User: What surface does this 93-residue minibinder cover on its target, a bacterial PTS sugar transporter subunit IIA?

Target: MDIHKMMSPNRVVLDLKGKTKEQVLVELVEAQATSETVKNPDKLKKAILERESIMSTGIGISIAIPHAKIADVTDFTLAVGRKKDGIDYDSLDGQPVKIIIMIAAPEGQQNTYLRVLAKVTHVLRDDGARAKILAAKAPEEVIALFENV

Starting binder: GTKVKISLKELPSDDPNEYIYELILDVNAESGEKFTESVKFKSKEKQEFPEPEWFEINDKFEEEIIEVVQETDPMIVLAIDSLVQKIKKRLGQ

Structure prediction before any mutation:
């Protein structure tokens, strides 16, 4: 499974403009929408926001992993967002989020979906990886962190 | 090494469109210390979880739990990871 192949430089937003949790999530859905694999961005947005409303994906250490599985996604598609100053994300540890990886998943691939979530989380748990994302000057630097996952 | 028993308990819900679960990790630390960590999560779908099993926290843990939970809400993967990190921090690992 090659996580980096689910990414693209045009879906790495190194300078999220949003000031709120919803604004940065919408920004990332718009990045996802640049992919041909995301056939219905409005449906993705609704699914992401609905999933997030059940329980925050801000799981600590300044990261969040918003995710949704919908029929209108034809292959796993990831978007990465960075906000160096942090966003109030309603995280489980009460701290701001600086790194967000959004996972748009197709239906019918549950095992792969869980493995993608686990591998993304594993990379982000590494202090060195988070520091590299925060210091990155180009999207390709971020994507490279997922090449040997 | 440190072992965890993973179980899922359904809790009463006031919302007919949501299910509430408690994900429970019972811990047998390598030191012999025993304790429990848990977190609640909500899902729109009823979750079927097998009989509680013991897992060793090692390099194979992630692969083993994914095989057990592959028919569950993906949030369960994030919840397990969160509790494992909390356990590791408590144990100084």
């Amino acid at each position: 499974m090659d996580i980096h192949k689910m990414m693209s430089p045009n879906r790495v937003v190194l300078d999220l403009k949003g000031k709120t949790k919803e604004q940065v999530l919408v920004e990332l859905v718009e990045a996802q929408a640049t992919s041909e694999t995301v056939k219905n961005p409005d449906k993705l947005k609704k699914a992401i926001l609905e999933r997030e409303s059940i329980m925050s994906t801000g799981i600590g250490i300044s990261i969040a992993i918003p995710h949704a599985k919908i029929a209108d996604v034809t292959d796993f598609t990831l978007a990465v967002g960075r906000k160096k100053d942090g966003i109030d994300y309603d995280s489980l540890d009460g701290q701001p989020v600086k790194i967000i990886i959004m996972i748009a998943a197709p239906e019918g691939q549950q095992n792969t979906y869980l493995r993608v979530l686990a591998k993304v989380t594993h990379v982000l748990r590494d202090d060195g990886a988070r520091a590299k994302i925060l210091a990155a000057k180009a999207p390709e630097e971020v994507i490279a962190l997922f090449e040997n996952v | 090494g440190t072992k965890v028993k993973i179980s899922l308990k359904e809790l009463p819900s006031d919302d007919p469109n949501e299910y509430i679960y408690e994900l429970i990790l019972d811990v047998n630390a390598e030191s012999g210390e025993k304790f429990t960590e848990s977190v609640k999560f909500k899902s729109k779908e009823k979750q079927e979880f097998p009989e509680p099993e013991w897992f060793e926290i090692n390099d194979k843990f992630e692969e083993e739990i994914i095989e057990v939970v592959q028919e569950t809400d993906p949030m369960i993967v994030l919840a397990i990871d969160s509790l494992v990190q909390k356990i590791k921090k408590r144990l100084g690992q």

Model: It covers a target helix bearing L114, A118 and R125, and a neighbouring patch around R51, M55 and T57. The binder's second helix supplies most of the contact, helped by its first helix and third strand. All structures and effects on binding discussed here are computed rather than measured.

User: After Q85Y, does binding to the target go down?

Model: No, it is predicted to go up. In the binder's second helix, Q85 lies against target R125. Tyrosine keeps that contact and also reaches target I61, so its ring probably covers more nonpolar surface. This candidate becomes the incumbent, the design on which the next change is made and judged.

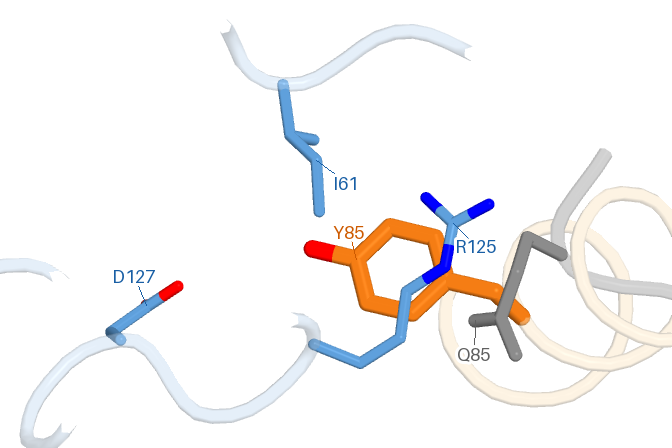
Q85Y beside target I61, R125 and D127, with the old side chain gray, the new one orange and target residues blue. Each close-up shows one of several predicted models, with close polar atoms joined by dashes; some don't hold up in repeat predictions, and the text doesn't count them.

User: Does D81L leave binding intact?

Model: Yes, and predicted binding improves. This second-helix position trades a salt bridge with target R125 for nonpolar contact with target A118. Elsewhere, binder K44 gains a backbone hydrogen bond with target I54 and binder V39 meets target L92, while some polar links disappear, so the benefit may not be purely local. D81L is kept.

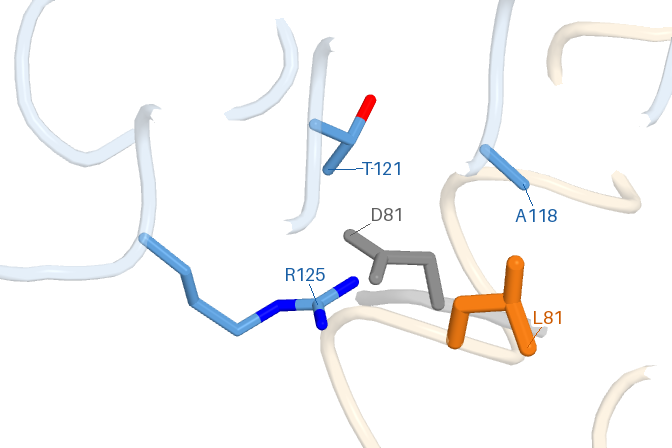
D81L with target A118, T121 and R125.

User: What consequence does V77L+S82V have for binding?

Model: Modelled binding becomes stronger. Both original second-helix residues only graze the target, whereas L77 rests against target L114 and V82 against target I59. Better hydrophobic packing is a plausible reason, though salt bridges also form from the binder's first helix. Neither change can be credited alone, and both carry forward.

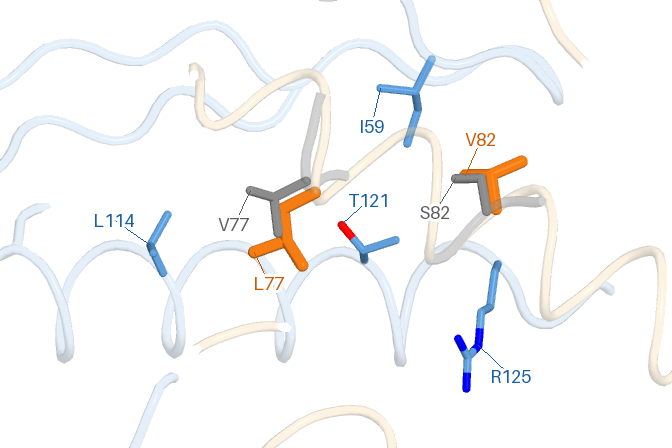
V77L+S82V with target I59, L114, T121 and R125.

User: How would you characterise the impact of K44R+A79I on the bound state?

Model: The bound state is predicted to be stabilised. Binder loop residue 44 keeps its contact with target I54, including a backbone hydrogen bond that either residue can make. In the second helix, A79 hardly reaches target L92, while I79 meets both it and target I59. That suggests useful filling of space, although the changes are not separated. Both join the incumbent.

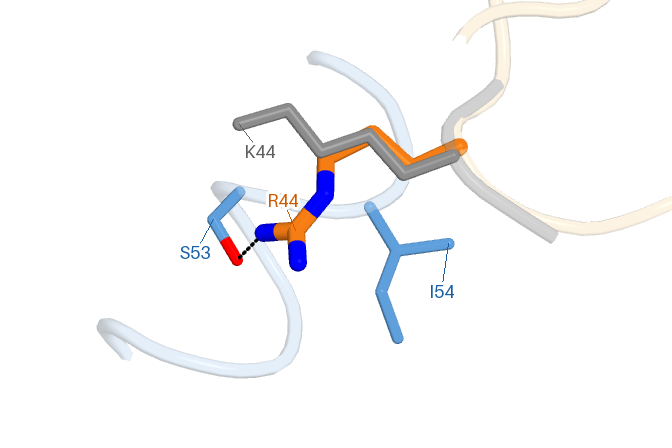
K44R with target S53 and I54.

User: After L77I, does binding go down?

Model: Yes, predicted binding goes down. Either side chain touches target L114, though binder P74 loses contact with target H67. Isoleucine branches closer to the backbone and may fit this helical site less well. The incumbent keeps L77.

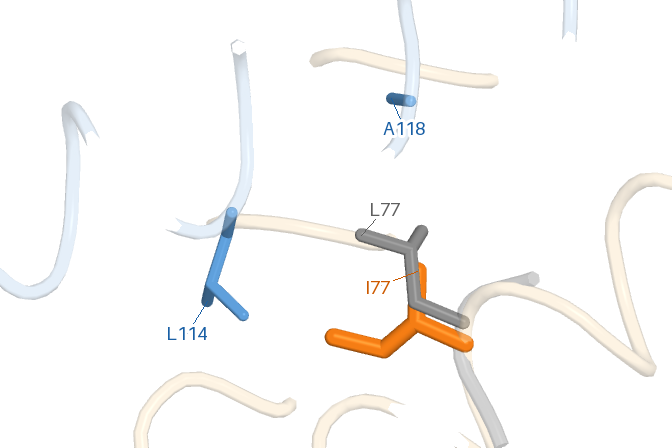
L77I with target L114 and A118.

User: Does L77K+K89N leave binding intact?

Model: No, it severely impairs predicted binding. K77 still lies against target L114, but brings a charge to a hydrophobic neighbour. Further along the second helix, K89 has a salt bridge with target D127, whereas N89 makes no lasting contact. Either change could be costly, and neither is kept.

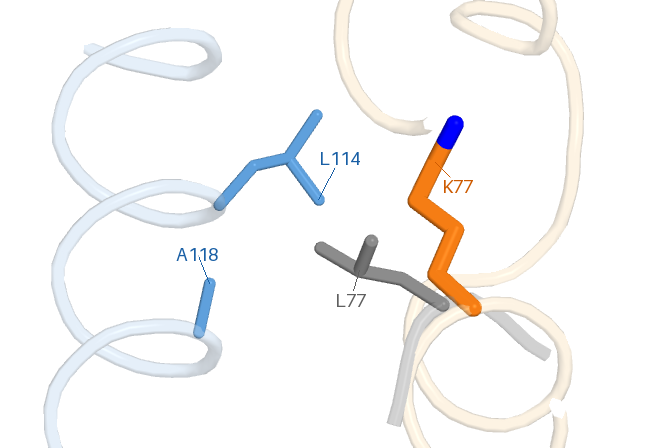
L77K with target L114 and A118.

User: What consequence does L81D have for binding?

Model: Essentially none is predicted. The binder gives up leucine's contact with target A118, but aspartate touches and hydrogen-bonds to target H122, and the backbone bond to target R125 persists. This may compensate, so leucine's earlier advantage seems to depend on the surrounding design. L81 stays.

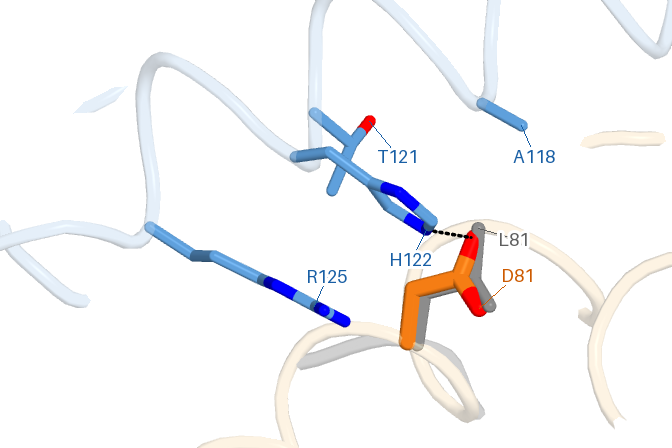
L81D with target A118, T121, H122 and R125.

User: How does V39E+L81D affect the bound state?

Model: Its modelled stability is about the same. On the binder's third strand, glutamate touches target L92 as valine does, perhaps through the nonpolar part of its side chain. D81 again exchanges target A118 for H122, here without the hydrogen bond to the histidine. The incumbent stands.

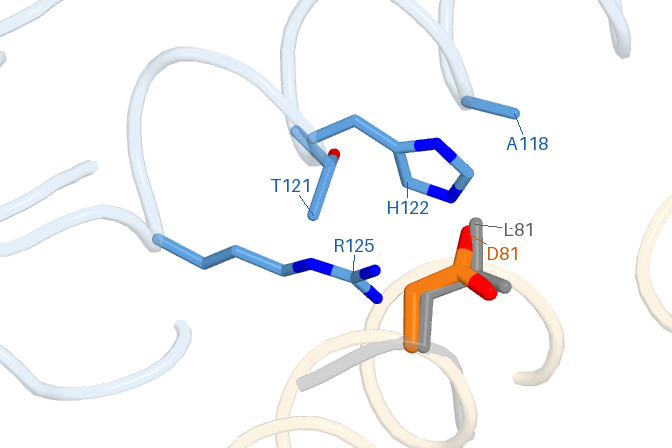
L81D, from V39E+L81D, with target A118, T121, H122 and R125.

User: After E45I, does binding go down?

Model: No, it is expected to stay level. This binder loop residue leans on target I54 as either glutamate or isoleucine. The more hydrophobic side chain finds no new partner, and E45 remains.

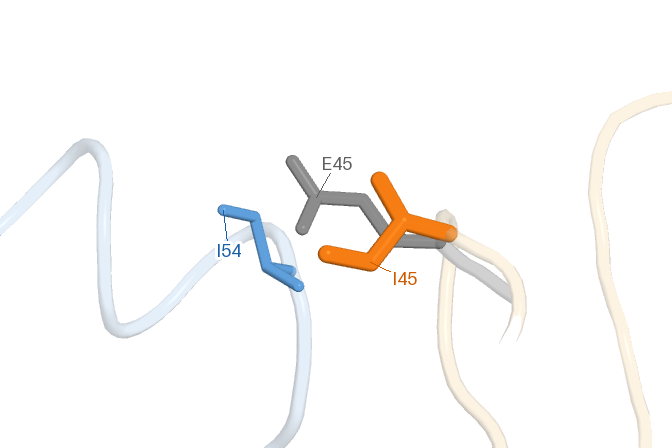
E45I with target I54.

User: Does S43N+L81I leave binding intact?

Model: Yes, and computed binding improves. On the third strand, S43 only brushes target I54 and M55, while N43 settles against M55. I81 retains leucine's contacts and adds packing against target T121 and R125. A closer fit at either site may outweigh the losses, which include binder K42's salt bridge with target D90. The pair enters the incumbent.

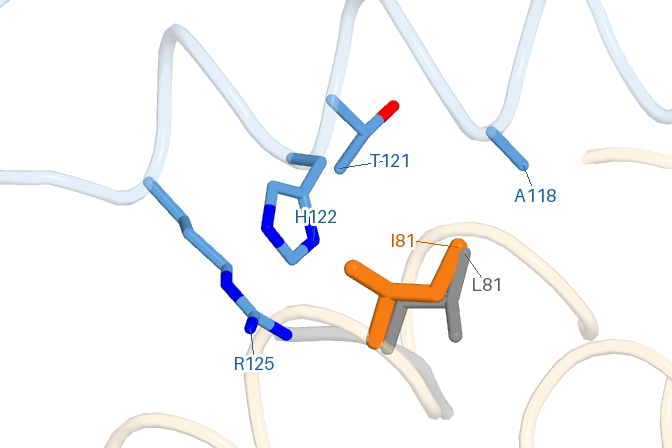
L81I with target A118, T121, H122 and R125.

User: What does D73E do to binding?

Model: Predicted binding is practically unchanged. In the loop before the binder's second helix, either acid forms a salt bridge with target R51. The longer glutamate also reaches target M55, but without evident net benefit. D73 stays.

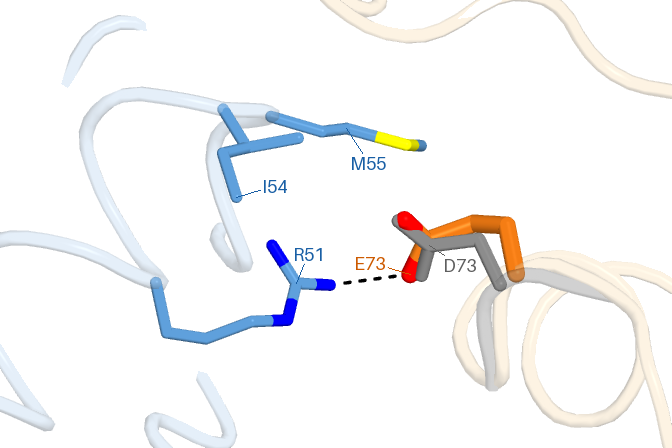
D73E with target R51, I54 and M55.

User: How would you characterise the impact of L78W+V82W on the bound state?

Model: It is predicted to be destabilised. In the second helix, L78 sits against target I65, L117 and T121, and V82 against target I59 and I61. W78 exchanges target L117 for I59, and W82 exchanges target I59 for R125. Binder I79 loses target L92 and binder I81 loses target R125, suggesting that the large rings displace their neighbours. The candidate is dropped.

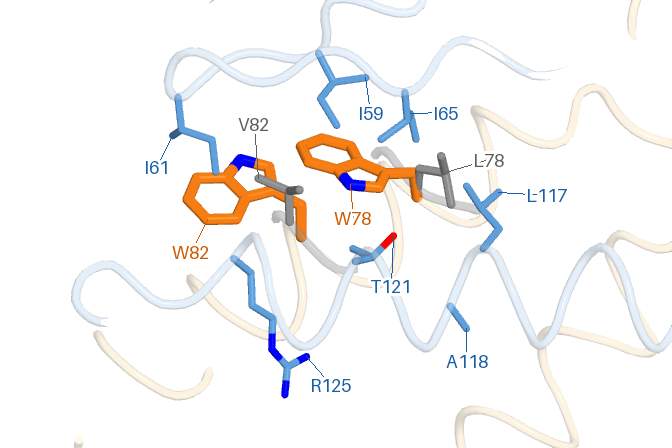
L78W+V82W with target I59, I61, I65, L117, T121 and R125.

User: After D73N+M75Q, does binding go down?

Model: Yes, modelled binding falls. N73 reduces the salt bridge with target R51 to a hydrogen bond. Early in the second helix, M75 touches target M55, T57, I59 and H67; glutamine loses the last two while bonding to the backbone of target S56. Lost charge pairing, lost nonpolar contact or both may be responsible. Neither change is adopted.

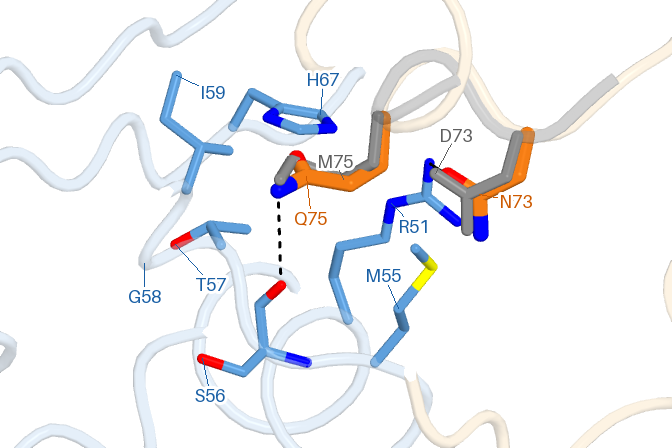
D73N+M75Q with target R51, M55, S56, T57, I59 and H67.

User: Does I81W leave binding intact?

Model: No, it is expected to impair binding. Tryptophan keeps isoleucine's partners and adds target H122, but binder L78 loses target T121, and binder E67 loses its hydrogen bond to target N111. The ring may be too bulky for the helix to sit closely. I81 stays.

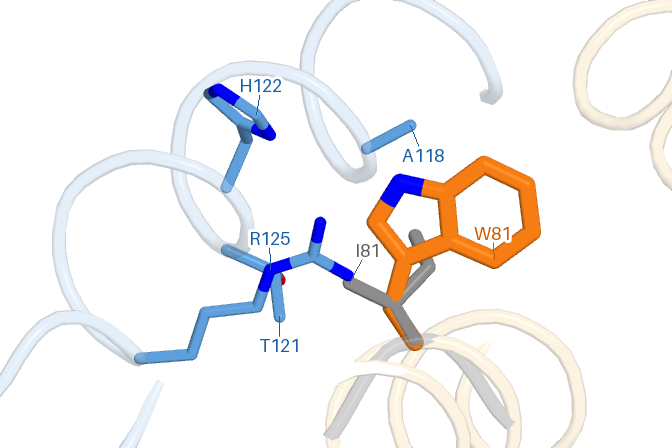
I81W with target A118, T121, H122 and R125.

User: What consequence does K42F+P74L have for binding?

Model: Predicted binding becomes much weaker. Third-strand position 42 only skims the target with either side chain. At the start of the second helix, L74 keeps proline's contacts with target L114 and L117 and adds Y113, while the binder's hydrogen bonds to target Q110 and N111 vanish. The contacts hardly explain so large a drop. Proline may shape the start of the helix, but its effect is not isolated. The incumbent stands.

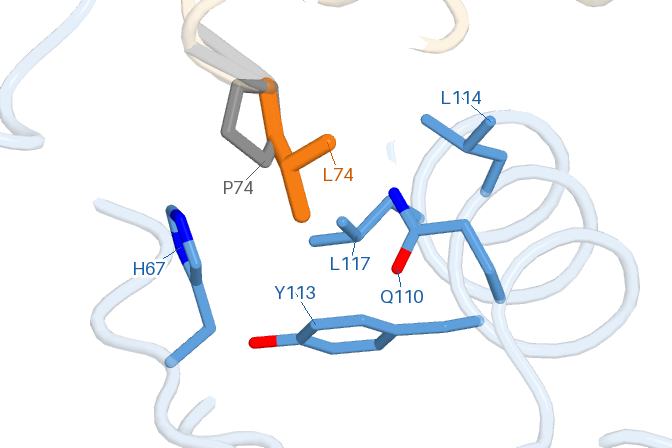
P74L with target Q110, Y113, L114 and L117.

User: What is the impact of V39I+Y85W on the bound state?

Model: Its computed stability is essentially unaltered. Binder I39 touches target L92 as valine does. W85 stays against target R125 and reaches I61, but gives up tyrosine's hydrogen bonds to target D126 and the backbone of D127. Gains and losses may balance, and neither change is kept.

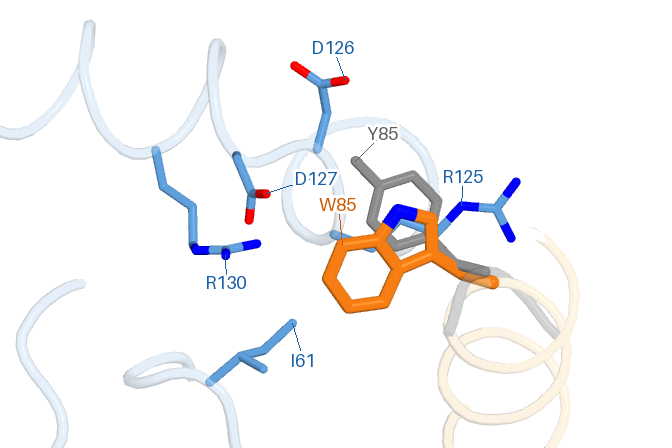
Y85W with target I61, R125, D126 and D127.

User: Which candidate is best overall?

Model: The incumbent, which carries S43N+K44R+V77L+A79I+D81I+S82V+Q85Y and is predicted to bind far better than the starting design.

Its sequence: GTKVKISLKELPSDDPNEYIYELILDVNAESGEKFTESVKFKNREKQEFPEPEWFEINDKFEEEIIEVVQETDPMILLIIIVLVYKIKKRLGQ

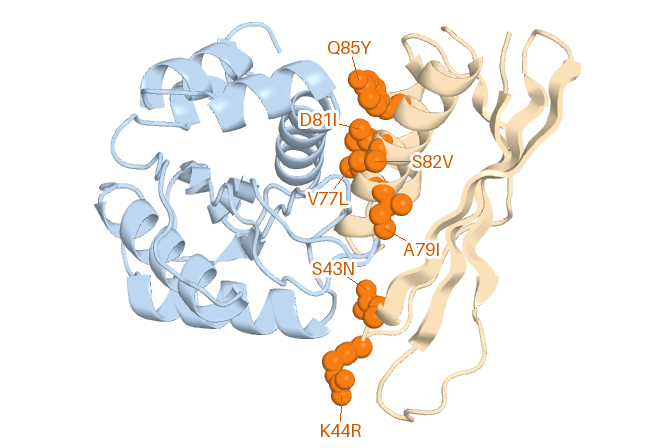
The final complex, with the target pale blue, the binder pale orange and side chains that differ from the start as orange spheres.

User: What does this target want from a binder?

Model: The predictions favor a second helix with a hydrophobic face of moderately sized side chains. Binder P74 and L77 cover target L114, M75 lies across target M55 and I59, and L78 meets target I65 and L117. Binder I79 reaches target L92, I81 sits against target A118 and T121, and V82 touches target I59 and I61. An aromatic residue suits binder position 85, beside target R125.

Around that face, the favored design pairs an acid at binder 73 with target R51 and binder K89 with target D127, and bonds the backbone of binder 44 to target I54. Support for many of these positions comes from paired changes, so their individual weights are uncertain. Binder positions 39 and 45 accept either glutamate or isoleucine, and 81 tolerates aspartate in some settings.

The predictions argue against isoleucine at binder 77 and tryptophan at 81. As pairs, they also disfavor tryptophans at 78 and 82, neutral amides at 73 and 75, and especially L77K+K89N and K42F+P74L.